The target is H0018 from bacteriophage VT1-Sakai.

Target sequence: MANPNILNVTSIIGNSLTVAVGTSATQLASNAASSGKVFKINSILIANIDGTSAADVTVNIYSAAALGGTGLAIASTISVPADASLIVTDKTTSFYLLENQSIGAIAGTASDLVATISFEEIT

Starting minibinder sequence: SDPELEQFLQKIRQKYPNDEDVERFKESFSELLSEGAPREELEDFKSGVKNIKKDSYPEDKEKWKLILEYVKKRVQ

All structures and outcomes described here were predicted by computation, and none was checked in the laboratory.

The first mutant carried G48L and scored far below the starting design. Gly48, in the binder's third helix, had lain just within reach of a target loop formed by Ala66, Leu67 and Gly68. With leucine there, the complex could no longer be modelled reliably. Glycine has no side chain and lets a helix approach another surface very closely, so the leucine probably needed space that the loop already occupied. The starting design remained the running best.

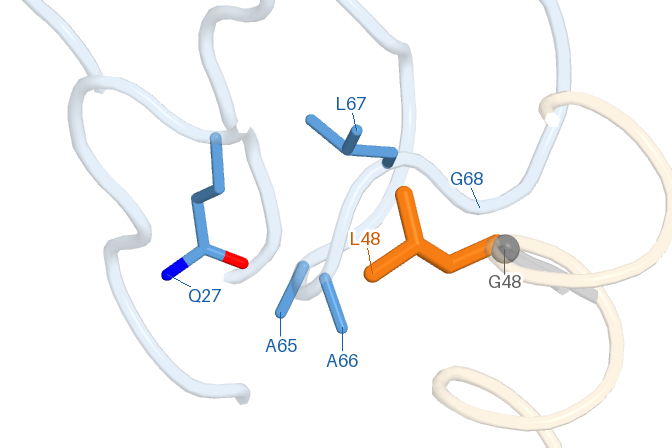
G48L is overlaid on the earlier pose near target Gln27 and Ala65 to Gly68, with the old residue gray, the new one orange and the target blue. The close-ups each come from a single predicted structure, whose polar contacts are dashed; the text counts only contacts that most of the models share.

N51T, one turn along the same helix, was predicted to be very harmful. The binder's Asn51 had formed hydrogen bonds to the backbone of target Leu67 and Gly69, and the mutant had no dependable placement on the target. An asparagine amide can donate and accept hydrogen bonds at once, which suits the exposed backbone of a loop. Threonine is also polar, but its shorter, branched side chain probably could not reach the same partners.

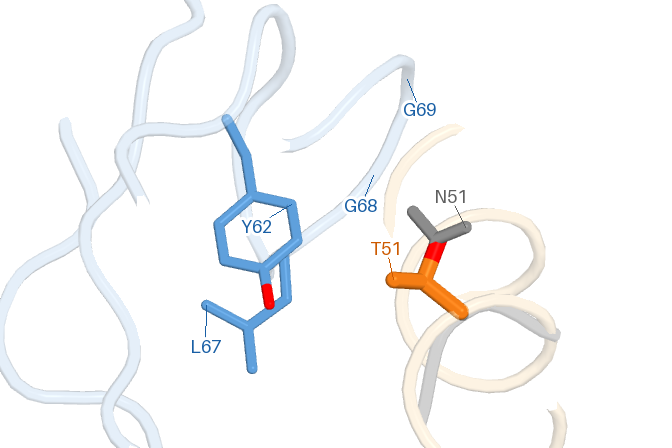
N51T is overlaid on the earlier pose beside target Tyr62, Leu67, Gly68 and Gly69.

With G48A, predicted affinity decreased sharply. The light contact between binder Gly48 and target Ala66, Leu67 and Gly68 again gave way to an uncertain complex. Alanine adds only a methyl group and usually stabilizes a helix relative to glycine. Taken with the leucine result, this suggested that the position had no room for even a small side chain.

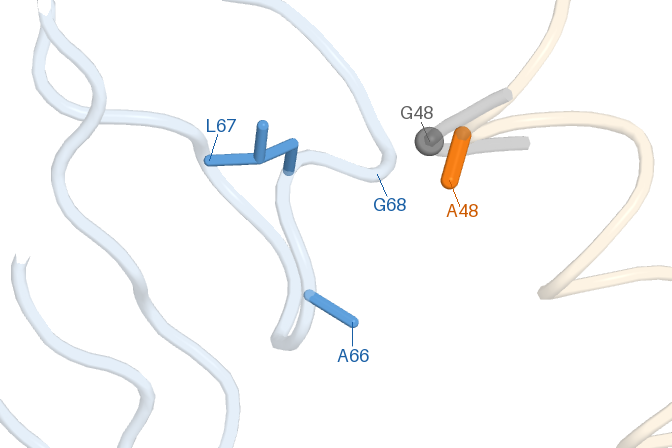
G48A is shown with target Ala66, Leu67 and Gly68.

The edit E59V, in the binder's fourth helix, was predicted to diminish binding greatly. Glu59 had only grazed target Thr23, yet no convincing binding arrangement emerged for the mutant. So slight a contact did not explain the result. One possibility was that valine, which branches close to the backbone and is poorly suited to helices, disturbed the start of this one.

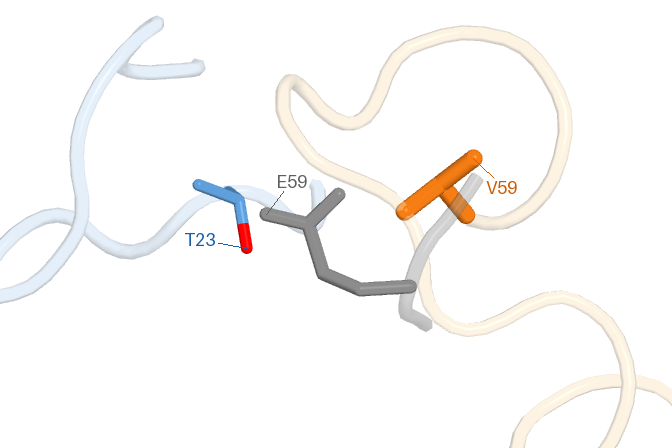
E59V is overlaid on the earlier pose next to target Thr23.

The mutant D55E scored above the starting design. Asp55, at the end of the binder's third helix, had rested against target Ile106. Glu55 kept that contact and also reached target Tyr62, packing against it and forming a hydrogen bond. The two acids carry the same charge, so the gain most likely came from length: an extra methylene group could bring the carboxylate within range of the tyrosine hydroxyl. This mutant became the running best.

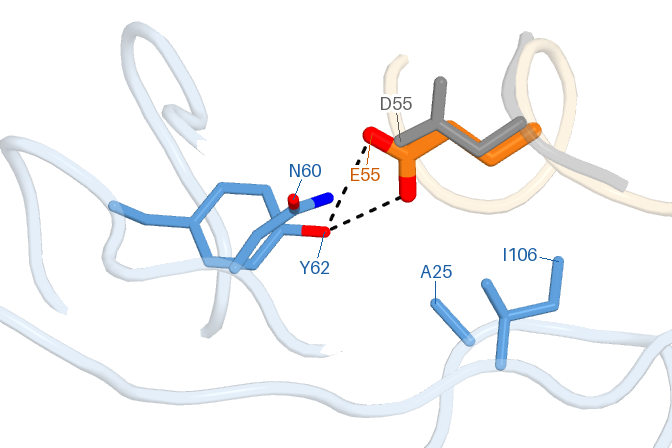
D55E is shown with target Ala25, Asn60, Tyr62 and Ile106.

Adding S28R, in the binder's second helix, was predicted to boost binding. Ser28 had made no consistent contact with the target, whereas Arg28 lay against target Gln27. The long, flexible arginine side chain apparently crossed a gap that serine could not, extending the interface. The running best now carried D55E and S28R.

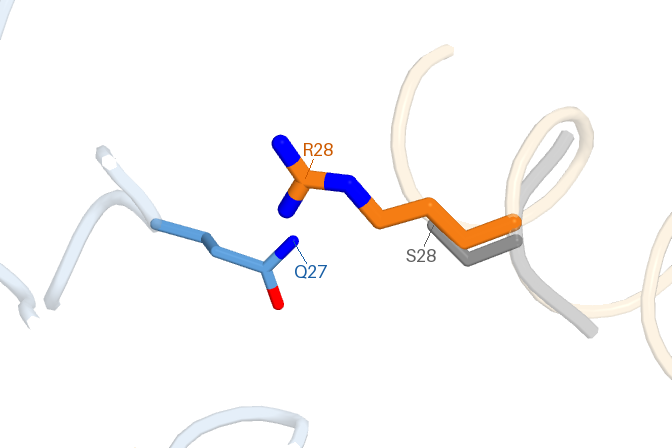
S28R is shown beside target Gln27.

Y57K scored far below this running best. Tyr57, in the loop between the binder's third and fourth helices, had packed against target Thr23 and Gly108, and its backbone had formed a hydrogen bond with the backbone of Thr23. The lysine mutant could not be placed with confidence. A backbone bond does not require any particular side chain, but in this sequence the aromatic ring may have held the loop in position to make it. The edit was not kept.

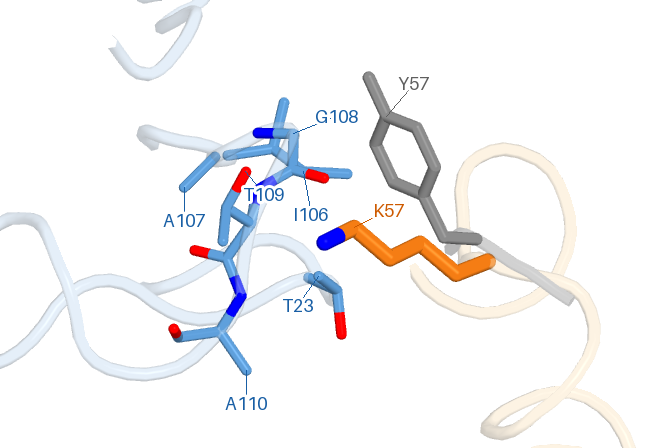
Y57K is overlaid on the earlier pose near target Thr23 and Ile106 to Ala110.

Predicted affinity decreased steeply with F45P. Phe45, in the binder's third helix, had leaned on target Ala66, and the mutant yielded no trustworthy complex. Proline lacks the amide hydrogen needed for helical hydrogen bonding and tends to kink a helix. Besides removing a hydrophobic contact, it probably distorted the segment that carried much of the interface.

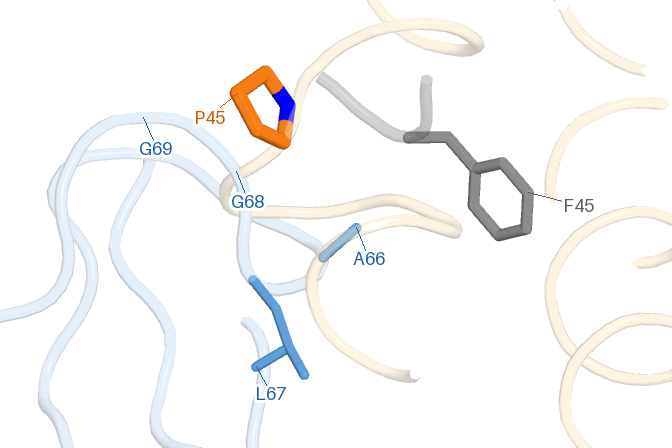
F45P is overlaid on the earlier pose beside target Ala66 to Gly69.

E41D was predicted to be harmless, scoring about level with the running best. Glu41, early in the binder's third helix, had brushed target Ala32 and Ala33, and Asp41 brushed only Ala33. Alanine side chains offer an acid no charged or polar partner, which may be why shortening it mattered so little. The running best was unchanged.

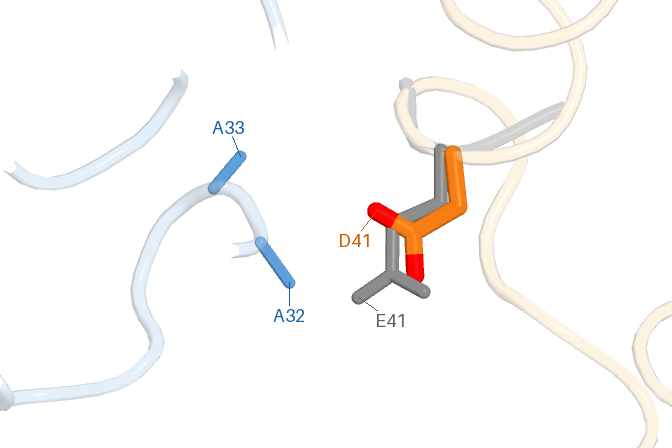
E41D is shown with target Ala32 and Ala33.

The edit L66I, in the binder's fourth helix, left predicted affinity about the same and was not adopted. Neither leucine nor isoleucine made lasting contact with the target. Away from the interface, the binder appeared to tolerate an exchange between hydrophobic residues of equal size.

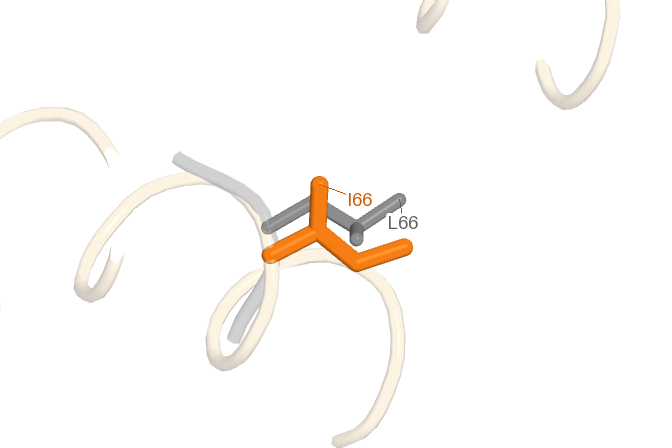
L66I is shown with no target residue close enough to draw.

A mutant combining E41D, K53L and Y57K scored far below the running best and was set aside. In the binder, Glu41 had lightly touched target Ala32 and Ala33, Lys53 in the third helix had no regular target partner, and Tyr57 had engaged target Thr23 and Gly108. After the edits, the binding arrangement was uncertain. Y57K was the likeliest cause because it had done similar damage alone, although a contribution from the other edits could not be excluded.

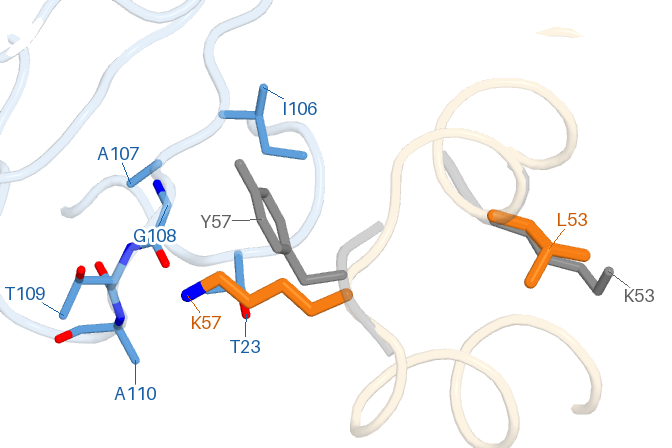
Y57K and K53L are overlaid on the earlier pose with target Thr23 and Ile106 to Ala110.

S30G was predicted to be harmless but brought no gain, so it was not kept. Position 30, in the binder's second helix, had no persistent target contact as either serine or glycine. Glycine can loosen a helix, but any such cost did not show in the score.

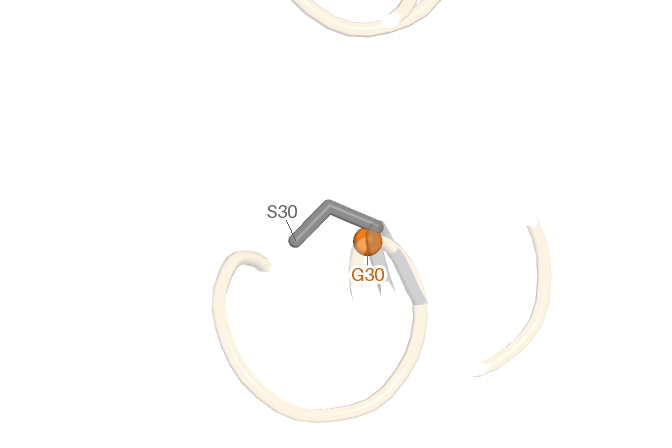
S30G is shown with no target residue within drawing range.

The mutant D44I was greatly inferior by the score. Asp44, in the binder's third helix, had skimmed a broad patch of the target comprising Ala33, Ala64, Ala65, Ala66, Gly68 and Asn100. With isoleucine, no reliable complex was found. An alanine-rich patch might seem to invite a hydrophobic residue, but the many near neighbours suggested a confined site, where a bulkier, branched side chain may not have fitted.

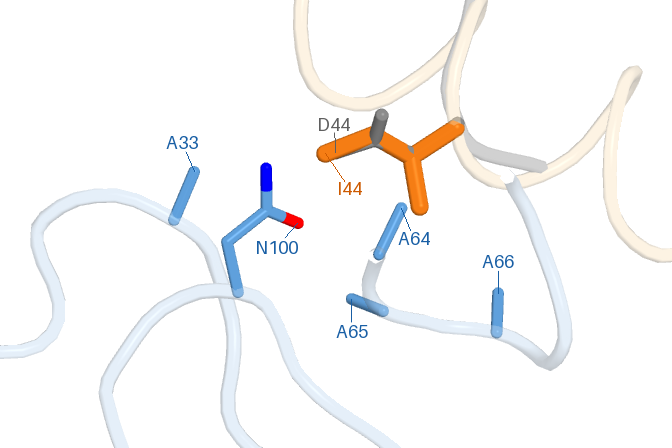
D44I is overlaid on the earlier pose among target Ala33, Ala64, Ala65, Ala66 and Asn100.

S56K was predicted to diminish binding severely. Ser56, in the binder loop after the third helix, had nestled against target Ser24, and the mutant's position on the target was poorly defined. Two small residues can pack at short range. A long, charged lysine may have crowded this spot or changed the shape of the loop.

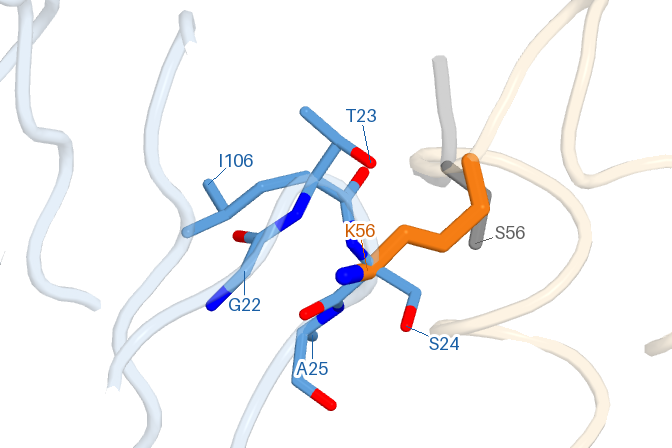
S56K is overlaid on the earlier pose near target Gly22 to Ala25 and Ile106.

Together, R24S, D44E and E55W were predicted to be very harmful. Arg24, in the binder's second helix, had formed a hydrogen bond to the backbone of target Ala20. Binder Asp44 had bordered the alanine-rich patch, and binder Glu55 had engaged target Tyr62 and Ile106. No credible complex remained. Serine was probably too short to replace the arginine, glutamate may have crowded the patch, and tryptophan put a large ring in place of the carboxylate, but these effects could not be separated. The running best still carried only D55E and S28R.

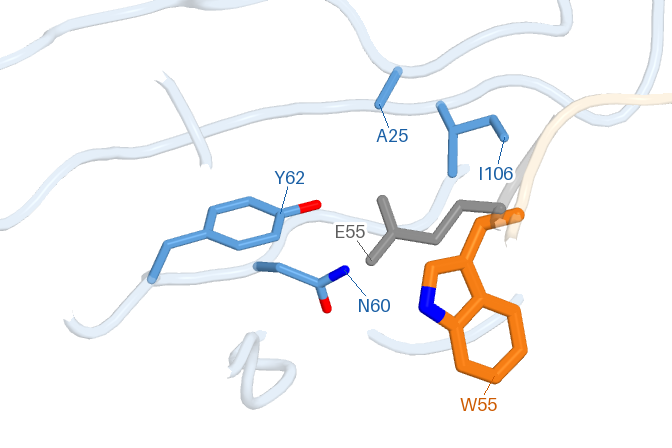
E55W is overlaid on the earlier pose with target Ala25, Asn60, Tyr62 and Ile106.

A mutant combining E41D, Y57K and E59K scored above the running best. Binder Asp41 lightly touched target Ala32 and Ala33, as the glutamate had. Binder Lys57 still packed against target Thr23 but lacked the tyrosine's backbone bond to it, and it formed a hydrogen bond to the backbone of target Gly108, where the tyrosine had only packed. Binder Lys59 lost the glutamate's faint contact with Thr23. Nearby, binder Ser56 stopped packing against target Ser24, and binder Asp60 lost its hydrogen bond to target Thr23.

Y57K had been predicted to be very harmful in two earlier mutants, so its effect evidently depended on the surrounding sequence. The charge reversal at binder position 59 may have let the loop settle in a way that suited lysine. However, E59K was never tried alone, and the contacts did not fully explain the gain. All three edits were carried forward in the new running best.

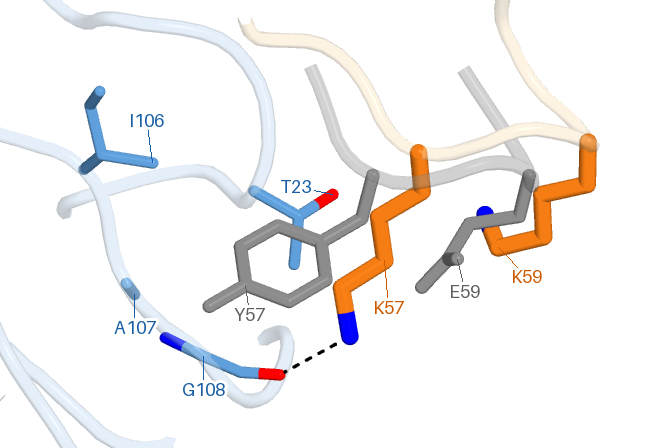
Y57K and E59K are shown with target Thr23, Ile106, Ala107 and Gly108.

When K53L was added to this design, predicted affinity decreased, and the edit was dropped. Neither lysine nor leucine at this position in the binder's third helix made steady contact with the target, so the interface offered no direct explanation. The lysine may have supported the binder's own structure or charge balance.

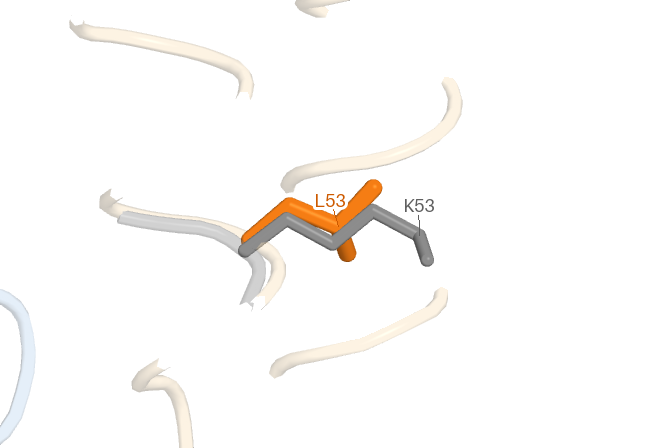
K53L is shown with no target residue near enough to draw.

S30G, tried again on the updated running best, made no appreciable difference to the score. Binder position 30 once more had no regular target partner before or after the edit. It thus tolerated glycine in both backgrounds, and the serine was retained.

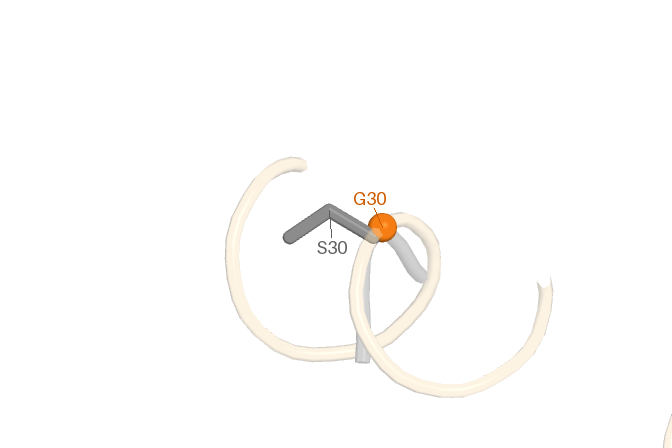
S30G is shown in close-up, with no target residue in drawing range.

The mutant R28A was inferior by the score. In the running best, binder Arg28 packed against target Gln27 and by now also formed hydrogen bonds to that residue and to the backbone of target Ala66. Ala28 kept none of these contacts. Both serine and alanine had therefore scored below arginine, supporting the inference that this position benefited from a long side chain tipped with hydrogen-bond donors. Arg28 was kept.

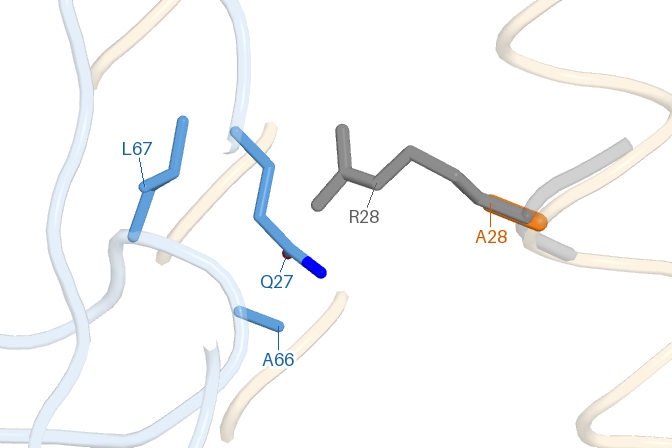
R28A is shown with target Gln27, Ala66 and Leu67.

The best design overall carried S28R, E41D, D55E, Y57K and E59K. It scored far above the starting design, and its interface was predicted with confidence.

Final sequence: SDPELEQFLQKIRQKYPNDEDVERFKERFSELLSEGAPREDLEDFKSGVKNIKKESKPKDKEKWKLILEYVKKRVQ

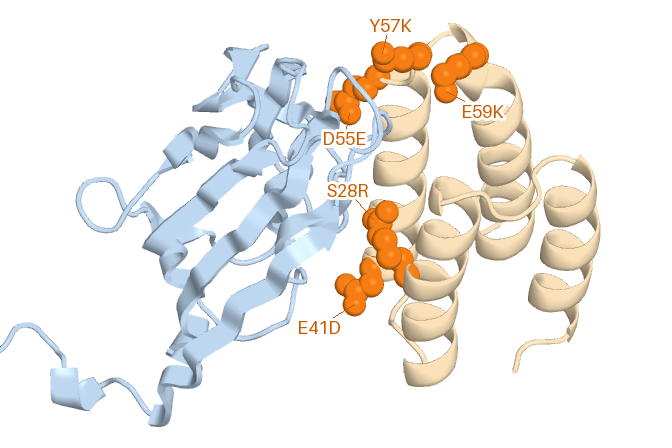
The whole final complex is shown with the target pale blue, the binder pale orange and the side chains that differ from the start as orange spheres.

Against this target, the predictions favored a binder whose third helix lay close along the target loop from Ala65 to Gly69. That fit called for glycine at binder position 48 and an asparagine at 51 to bond with the loop backbone. Around them, binder Asp44, Phe45, Ser47 and Ile52 packed against target Ala65, Ala66, Gly68 and Leu67, respectively. Farther out, long polar side chains were preferred: arginine at binder position 28 to reach target Gln27 and the Ala66 backbone, and glutamate at 55 to reach target Tyr62 while resting on Ile106.

Binder position 57, facing target Thr23 and Gly108, accepted tyrosine, while lysine was favored only in the company of E41D and E59K. The modelled interface also included hydrogen bonds from binder Asp21 and Trp64 to target Ser24 and from binder Arg24 to target Ala20 and Thr26, along with packing of binder Glu40 against target Ala33, although none of these binder residues was edited alone. The predictions argued against added bulk at binder positions 44, 48 and 56, proline at 45, shorter side chains at 28 and 51, and the hydrophobic replacements tried at 53 and 59. In general, they favored small residues where the two proteins lay close and long, hydrogen-bonding ones where there was a gap to cross.